# Designing a nanobody against a Vulcanimicrobiota cytoplasmic protein

The target is a cytoplasmic protein from Vulcanimicrobiota bacterium.

Target sequence: MSVRFVSEPLLAAGAEYVTSPALSQGEPLLPRRFRWRNEELTIAEVTSTRRSTKDDRGDEYLAKHWYEVRLADGRDALIYFDRKVKRGVPRWWLYSIRSAD

Starting nanobody, numbered sequentially rather than by an antibody scheme: QVQLQESGGGLVQAGDSLRLSCAASGRIFSVISMGWFRQAPGKEREFVAGIYMNSGRTHYADFVKGRFTISRDNVKNTVYLQMNSLKPEDTAVYYCAAQTPRTFRGGTGGYAYWGQGTQVTVSS

Every structure here is a computed model of the two proteins together, and every outcome is predicted from those models rather than measured.

1. Binder R57, in CDR2, forms a salt bridge with target E60. What happens with R57->N? Prediction: affinity is lower than for the starting design, which remains the running best. N57 makes no stable contact with the target. A short, neutral amide probably lacks both the reach and the charge to pair with that glutamate.

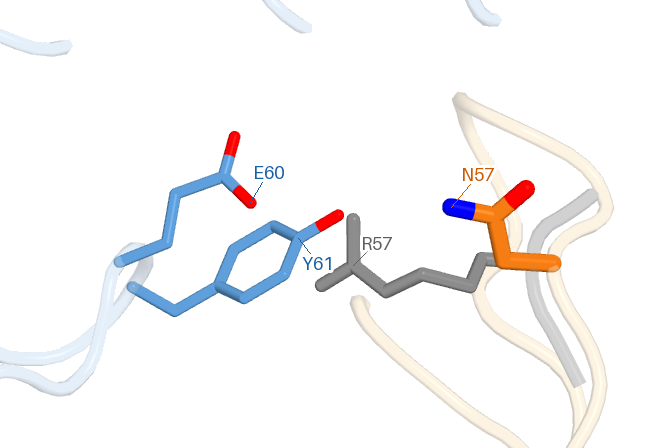
R57->N, with the old side chain in gray, the new one in orange, and target E60 and Y61 in blue. Dashes in these pictures mark polar contacts in a single prediction; only those that persist from model to model count as bonds in the text.

2. Binder N54, also in CDR2, hydrogen-bonds to target S7 and Y61, and meets Y95 through packing and a backbone hydrogen bond. What does N54->D do? Prediction: affinity is higher, and this design becomes the running best. D54 keeps those contacts and also packs against S7. Aspartate has nearly the shape of asparagine, but its charged carboxylate may accept stronger hydrogen bonds from the two target hydroxyls.

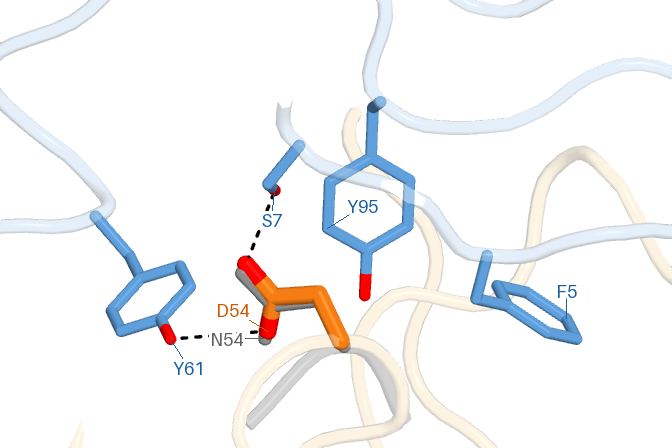
N54->D with target F5, S7, Y61 and Y95.

3. In CDR3, binder F104 rests against target Y61 and L62 and has a backbone hydrogen bond to R50. How does F104->Y fare? Prediction: the design has higher affinity and takes over as the running best, carrying D54 and Y104. The tyrosine preserves the old contacts while adding packing and a hydrogen bond with target D59. The gain likely comes from placing a hydroxyl beside an acceptor without giving up the ring.

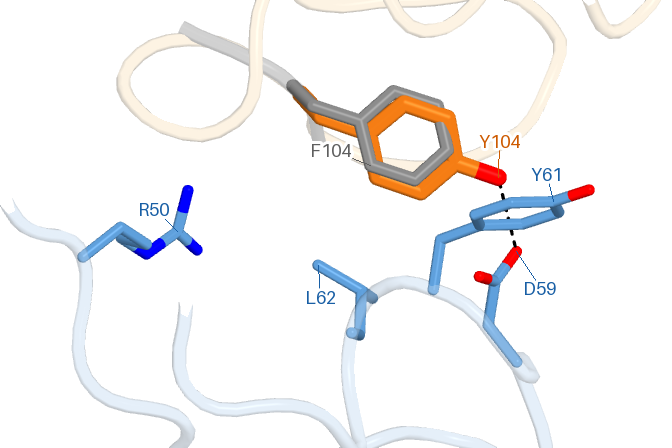
F104->Y with target R50, D59, Y61 and L62.

4. Binder M53, in CDR2, lies against target F5. What follows from M53->L? Prediction: affinity is about the same, so the mutation is not kept. L53 still lies against F5, although binder D54 loses its backbone hydrogen bond to target Y95. Either hydrophobic side chain seems able to cover the target's ring.

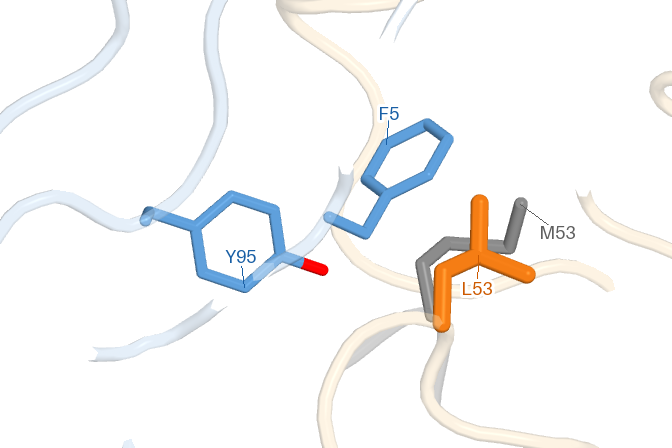
M53->L beside target F5 and Y95.

5. Binder Y52, in CDR2, packs against target Y61. In CDR3, R102 has hydrogen bonds involving the backbone with target T49 and R50, R105 grazes target R57 and L62, and G107 grazes target D59. What comes of combining Y52->M, R102->F, R105->F and G107->R? Prediction: affinity hardly moves, and the running best stands. F102 spreads over target S48, T49, R50, W66, E68 and L78, and M52 still meets Y61. F105 only brushes target R57, R107 has no lasting partner, and binder D54 gains a hydrogen bond to target Y95. New packing may offset the bonds lost with R102, but the individual effects cannot be separated.

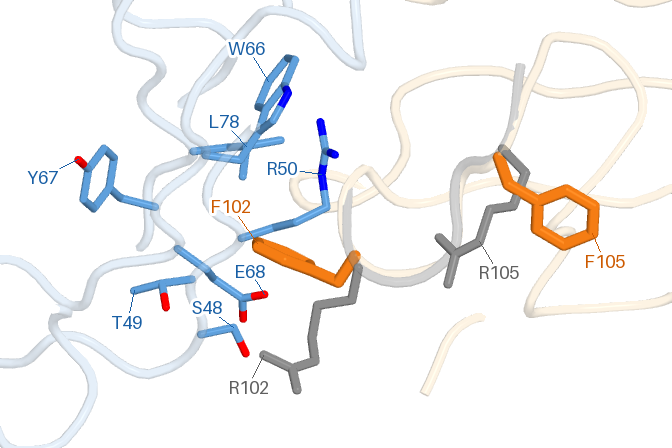
R102->F and R105->F, with target residues including S48, T49, R50, W66, E68 and L78.

6. In CDR1, binder I28 sits against target V3. Does moving the side chain's branch with I28->L matter? Prediction: affinity is essentially unchanged, and the running best keeps I28. L28 only skims target V3 and F5, while binder R27 is no longer close to the like charge of target R70. Looser packing and reduced repulsion may cancel, or both may be minor.

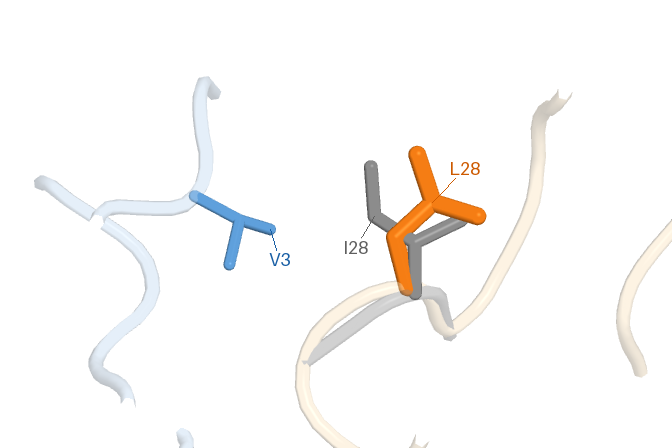
I28->L beside target V3.

7. Binder R102 hydrogen-bonds to the backbone of target T49 and has a backbone hydrogen bond to R50. What is the effect of R102->K, which conserves the charge? Prediction: affinity stays level, and the mutation is left behind. K102 retains only the R50 bond, and binder R27 again loses its proximity to target R70. Since the design with phenylalanine here also holds level, the T49 bond appears dispensable.

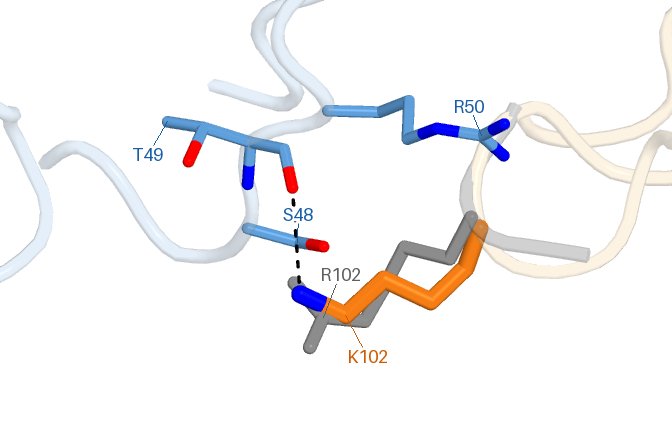
R102->K with target S48, T49 and R50.

8. Binder F29, in CDR1, packs against target V3, E68, D76, A77 and R98, with a backbone hydrogen bond to S96. Binder Y52 touches target Y61, D54 bonds to target S7, Y61 and Y95, and G106 in CDR3 grazes target D59 and L62. How do F29->L, Y52->F, D54->H and G106->S fare together? Prediction: affinity is much lower, and all four are dropped. L29 loses the E68 and R98 packing, while F52 keeps Y61. H54 packs against target F5, V6, S7 and Y95 but trades aspartate's hydrogen bonds for one to the V6 backbone. New bonds from binder S106, S30 and V31 to target D59, E68 and Y95, respectively, do not compensate. Losing the D54 network is a plausible cause, though this design does not isolate it.

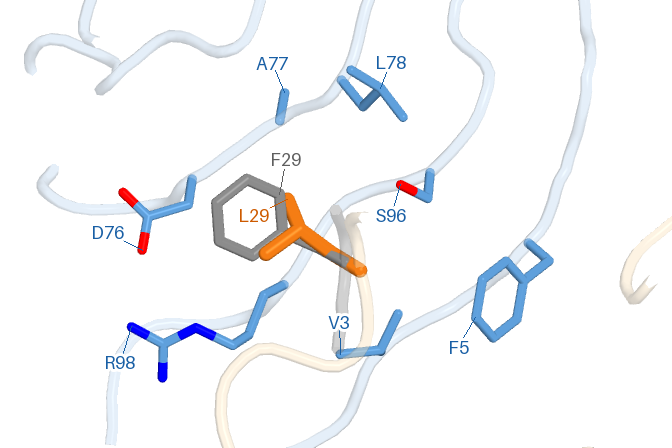
F29->L, with target residues including V3, D76, A77, S96 and R98.

9. Binder R57 pairs with target E60 in the running best. What does the small, polar replacement R57->T bring? Prediction: much lower affinity, so arginine stays. T57 holds no steady contact, binder Y104 loses its bond and packing with target D59, and binder I32 stops packing against target Y95, although D54 gains a hydrogen bond to that tyrosine. Both replacements at position 57 remove the salt bridge, suggesting that it is an important anchor.

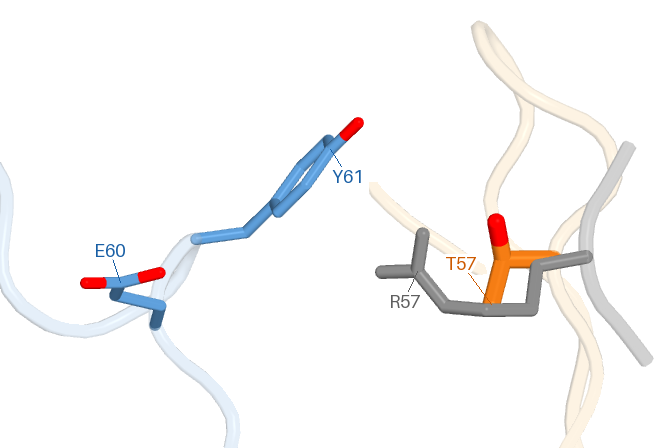
R57->T with target E60 and Y61.

10. Binder T103, in CDR3, makes only glancing contact with target R50. What happens when T103->Y puts a ring there? Prediction: affinity is lower, and the design is set aside. Y103 finds no stable partner. Binder I28 shifts from target V3 to F5, and target Y95 loses packing from binder I32 while gaining hydrogen bonds from M53 and D54. The added bulk may disturb how the loops sit, but the contacts give no clear cause.

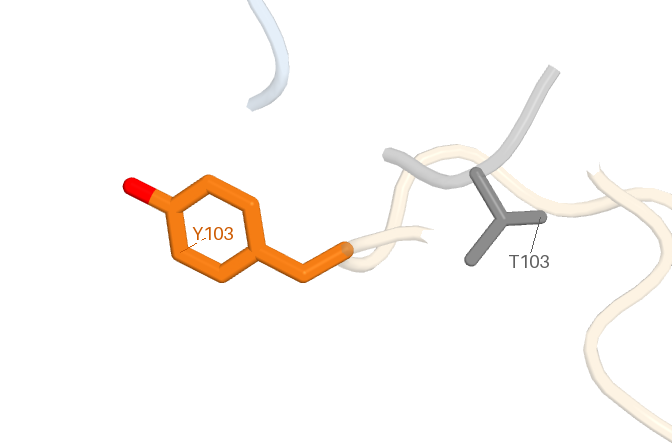
T103->Y, with the old binder laid onto the new pose and no target residue near enough to draw.

11. Binder F29 covers target V3, E68, D76, A77 and R98 and has a backbone bond to S96. How does this patch respond to F29->Q? Prediction: affinity is roughly equal, and F29 remains in the running best. Q29 keeps the V3, D76 and S96 contacts and hydrogen-bonds to R98. Binder G26 and S30 also gain bonds to target R98 and E68, respectively. On such a charged patch, polar contacts can probably substitute for some aromatic packing.

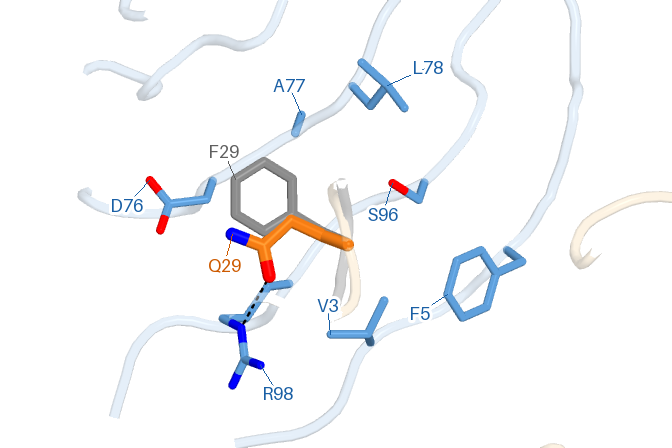
F29->Q, with target residues including V3, D76, A77, S96 and R98.

12. Binder G106 lightly touches target D59 and L62. Where does G106->D lead? Prediction: to lower affinity, so glycine is retained. D106 has no persistent contact, and binder Y104 loses its hydrogen bond to target D59. Target Y95 again exchanges packing from binder I32 for bonds from M53 and D54. A new carboxylate near the acidic D59 may be repelled, unsettling the neighboring tyrosine.

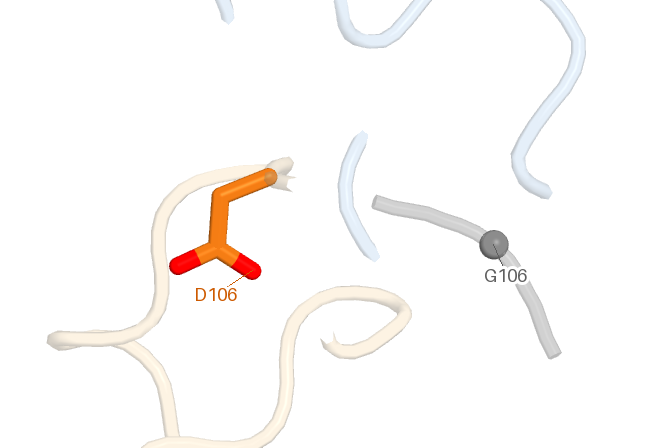
G106->D, with the old binder overlaid on the new pose and no target residue within drawing range.

13. Binder Y52 leans on target Y61. What results from the smaller side chain of Y52->V? Prediction: there is little change in affinity, and the running best stays. V52 merely brushes target Y61 and Y95, while binder D54 loses its hydrogen bond to Y61 and gains one to Y95. Methionine here is also part of a level result, so an aromatic ring seems optional at position 52.

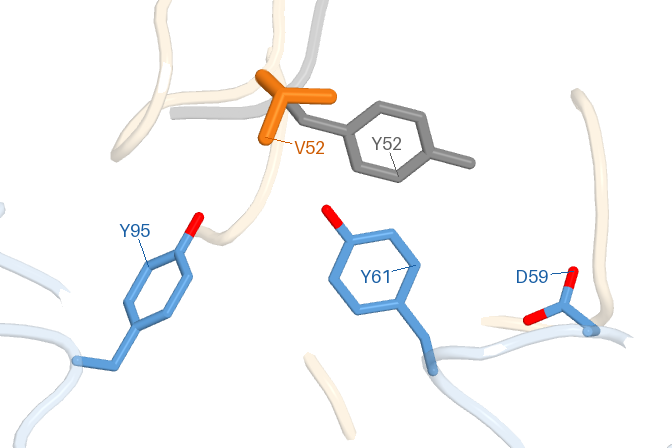
Y52->V with target D59, Y61 and Y95.

14. Binder M53 touches target F5, D54 bonds to target S7, Y61 and Y95, and Y104 bonds to target R50 and D59. Binder T108, in CDR3, has no regular contact. What is the combined effect of M53->L, D54->N, Y104->F and T108->R? Prediction: affinity is far lower, and none is carried forward. N54 lacks the backbone bond to Y95, and F104 lacks the hydrogen bond to D59. L53 still meets F5, joined by binder framework residue N74, and R108 has no steady partner. Undoing the two mutations that each helped in designs 2 and 3 is the likeliest explanation, though their shares are unknown.

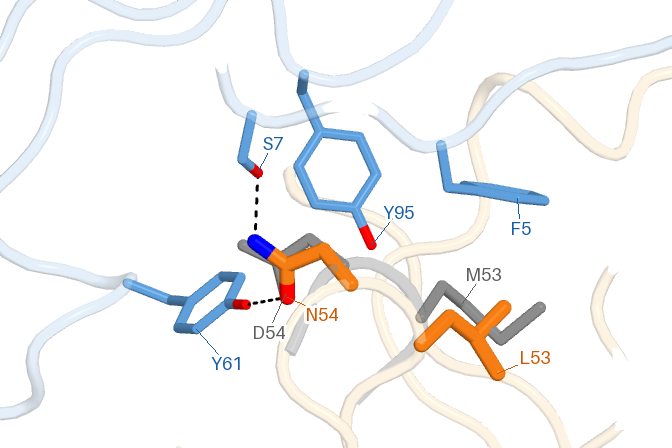
D54->N and M53->L with target F5, S7, Y61 and Y95.

15. Binder G107 just reaches target D59. What does G107->D do? Prediction: affinity comes out lower, leaving the running best in place. D107 makes no stable contact. Binder P101 loses its backbone bond to target R50, and binder I28 and I32 lose packing with target V3 and Y95, respectively, although CDR2 gains contacts with Y95. Arginine here is tolerated within design 5, so repulsion from D59 seems a better explanation than the loss of glycine alone.

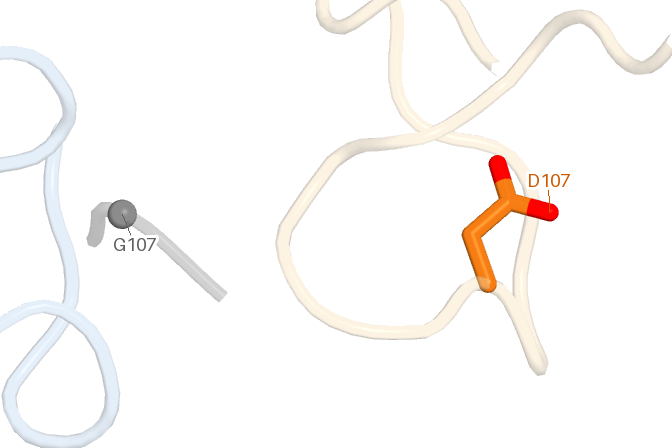
G107->D, with the old binder superimposed on the new pose and no target residue close enough to show.

16. Binder I28 and M53 rest on target V3 and F5, respectively. In CDR3, P101 packs against target W66 and L78 with a backbone bond to R50, while binder T108 has no steady partner. What comes of I28->L, M53->L, P101->V and T108->R together? Prediction: affinity is higher, and all four enter the running best. V101 keeps proline's contacts and adds packing against target E68, which also gains a salt bridge from binder R102. L28 only grazes V3 and F5, L53 and binder N74 pack against F5, and R108 remains unpartnered. Target Y95 gains a backbone bond from binder V31 and loses one from D54. Both leucine mutations are neutral alone, so replacing proline may be what helps, by letting CDR3 settle against E68. No design tests P101->V by itself, however, so the credit belongs to the combination.

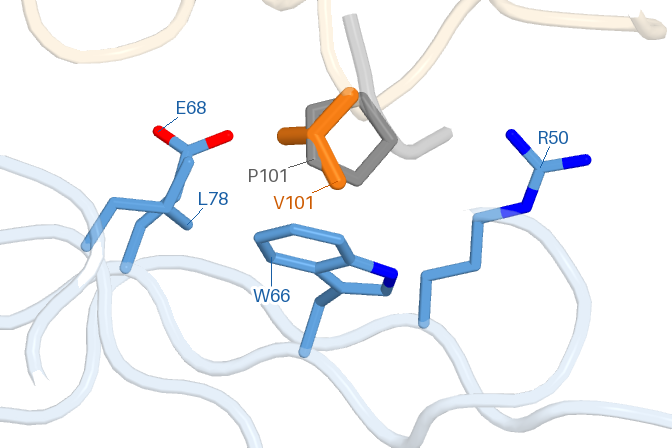
P101->V with target R50, W66, E68 and L78.

17. Binder I32, in CDR1, packs against target Y61, W66 and Y95, with a backbone bond to Y95. Binder D54 bonds to target S7 and Y61, T103 grazes target R50, and G106 grazes target D59 and L62. How does a design with I32->V, D54->S, T103->D and G106->R compare? Prediction: its affinity is much lower, and the running best is unchanged. V32 loses W66 and the backbone bond, S54 loses Y61, and D103 still only grazes R50. R106 packs against target R57, D59 and L62, bringing two positive charges together, and binder V101 loses target E68. Thinner packing, lost hydrogen bonds and repulsion could each contribute.

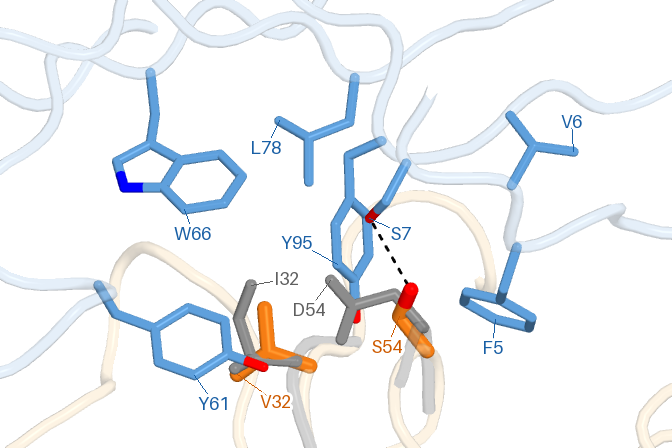
D54->S and I32->V, with target residues including S7, Y61, W66 and Y95.

The best overall is design 16, whose predicted affinity is much higher than the starting nanobody's and whose interface is modeled with confidence. It carries I28->L, M53->L, N54->D, P101->V, F104->Y and T108->R.

Final sequence: QVQLQESGGGLVQAGDSLRLSCAASGRLFSVISMGWFRQAPGKEREFVAGIYLDSGRTHYADFVKGRFTISRDNVKNTVYLQMNSLKPEDTAVYYCAAQTVRTYRGGRGGYAYWGQGTQVTVSS

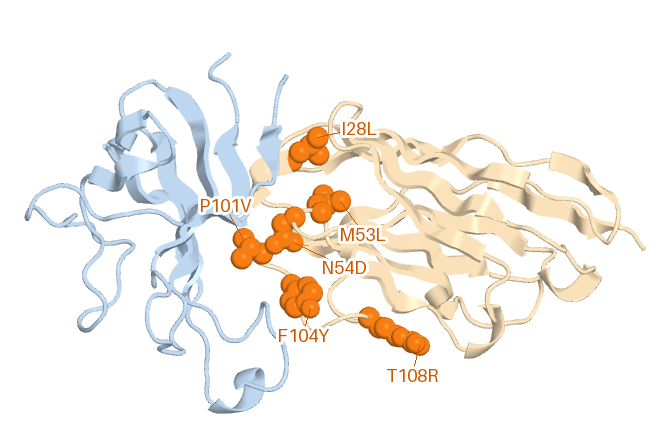
The whole final complex, with the target in pale blue, the binder in pale orange and side chains that differ from the start as orange spheres.

What, then, does this target want from a binder? The predictions most clearly favor three side chains, each supported by single mutations. These are arginine at binder position 57 to pair with target E60, aspartate at 54 to accept hydrogen bonds from target S7 and Y61, and tyrosine at 104 to cover target Y61 and L62 while bonding to D59.

Around these, the favored model places hydrophobic side chains on the target's aromatic surface: binder I32 on Y61, W66 and Y95, binder V101 on W66 and L78, and binder L53 on F5, where methionine does about as well. Binder R27 and R102 both pair with target E68. The evidence for I32 and V101 comes only from combined mutations, and R27 is never varied. Binder positions 28, 29 and 52 look more permissive, as does 102 when tested beside proline at 101.

The predictions argue against short, neutral residues at binder position 57, a bulky ring at 103, and aspartate at 106 or 107, near target D59. Every combination that gives up D54 also has much lower predicted affinity. Extra contacts alone are a poor guide, and the favored designs preserve the existing anchors while adding well-matched chemistry beside them.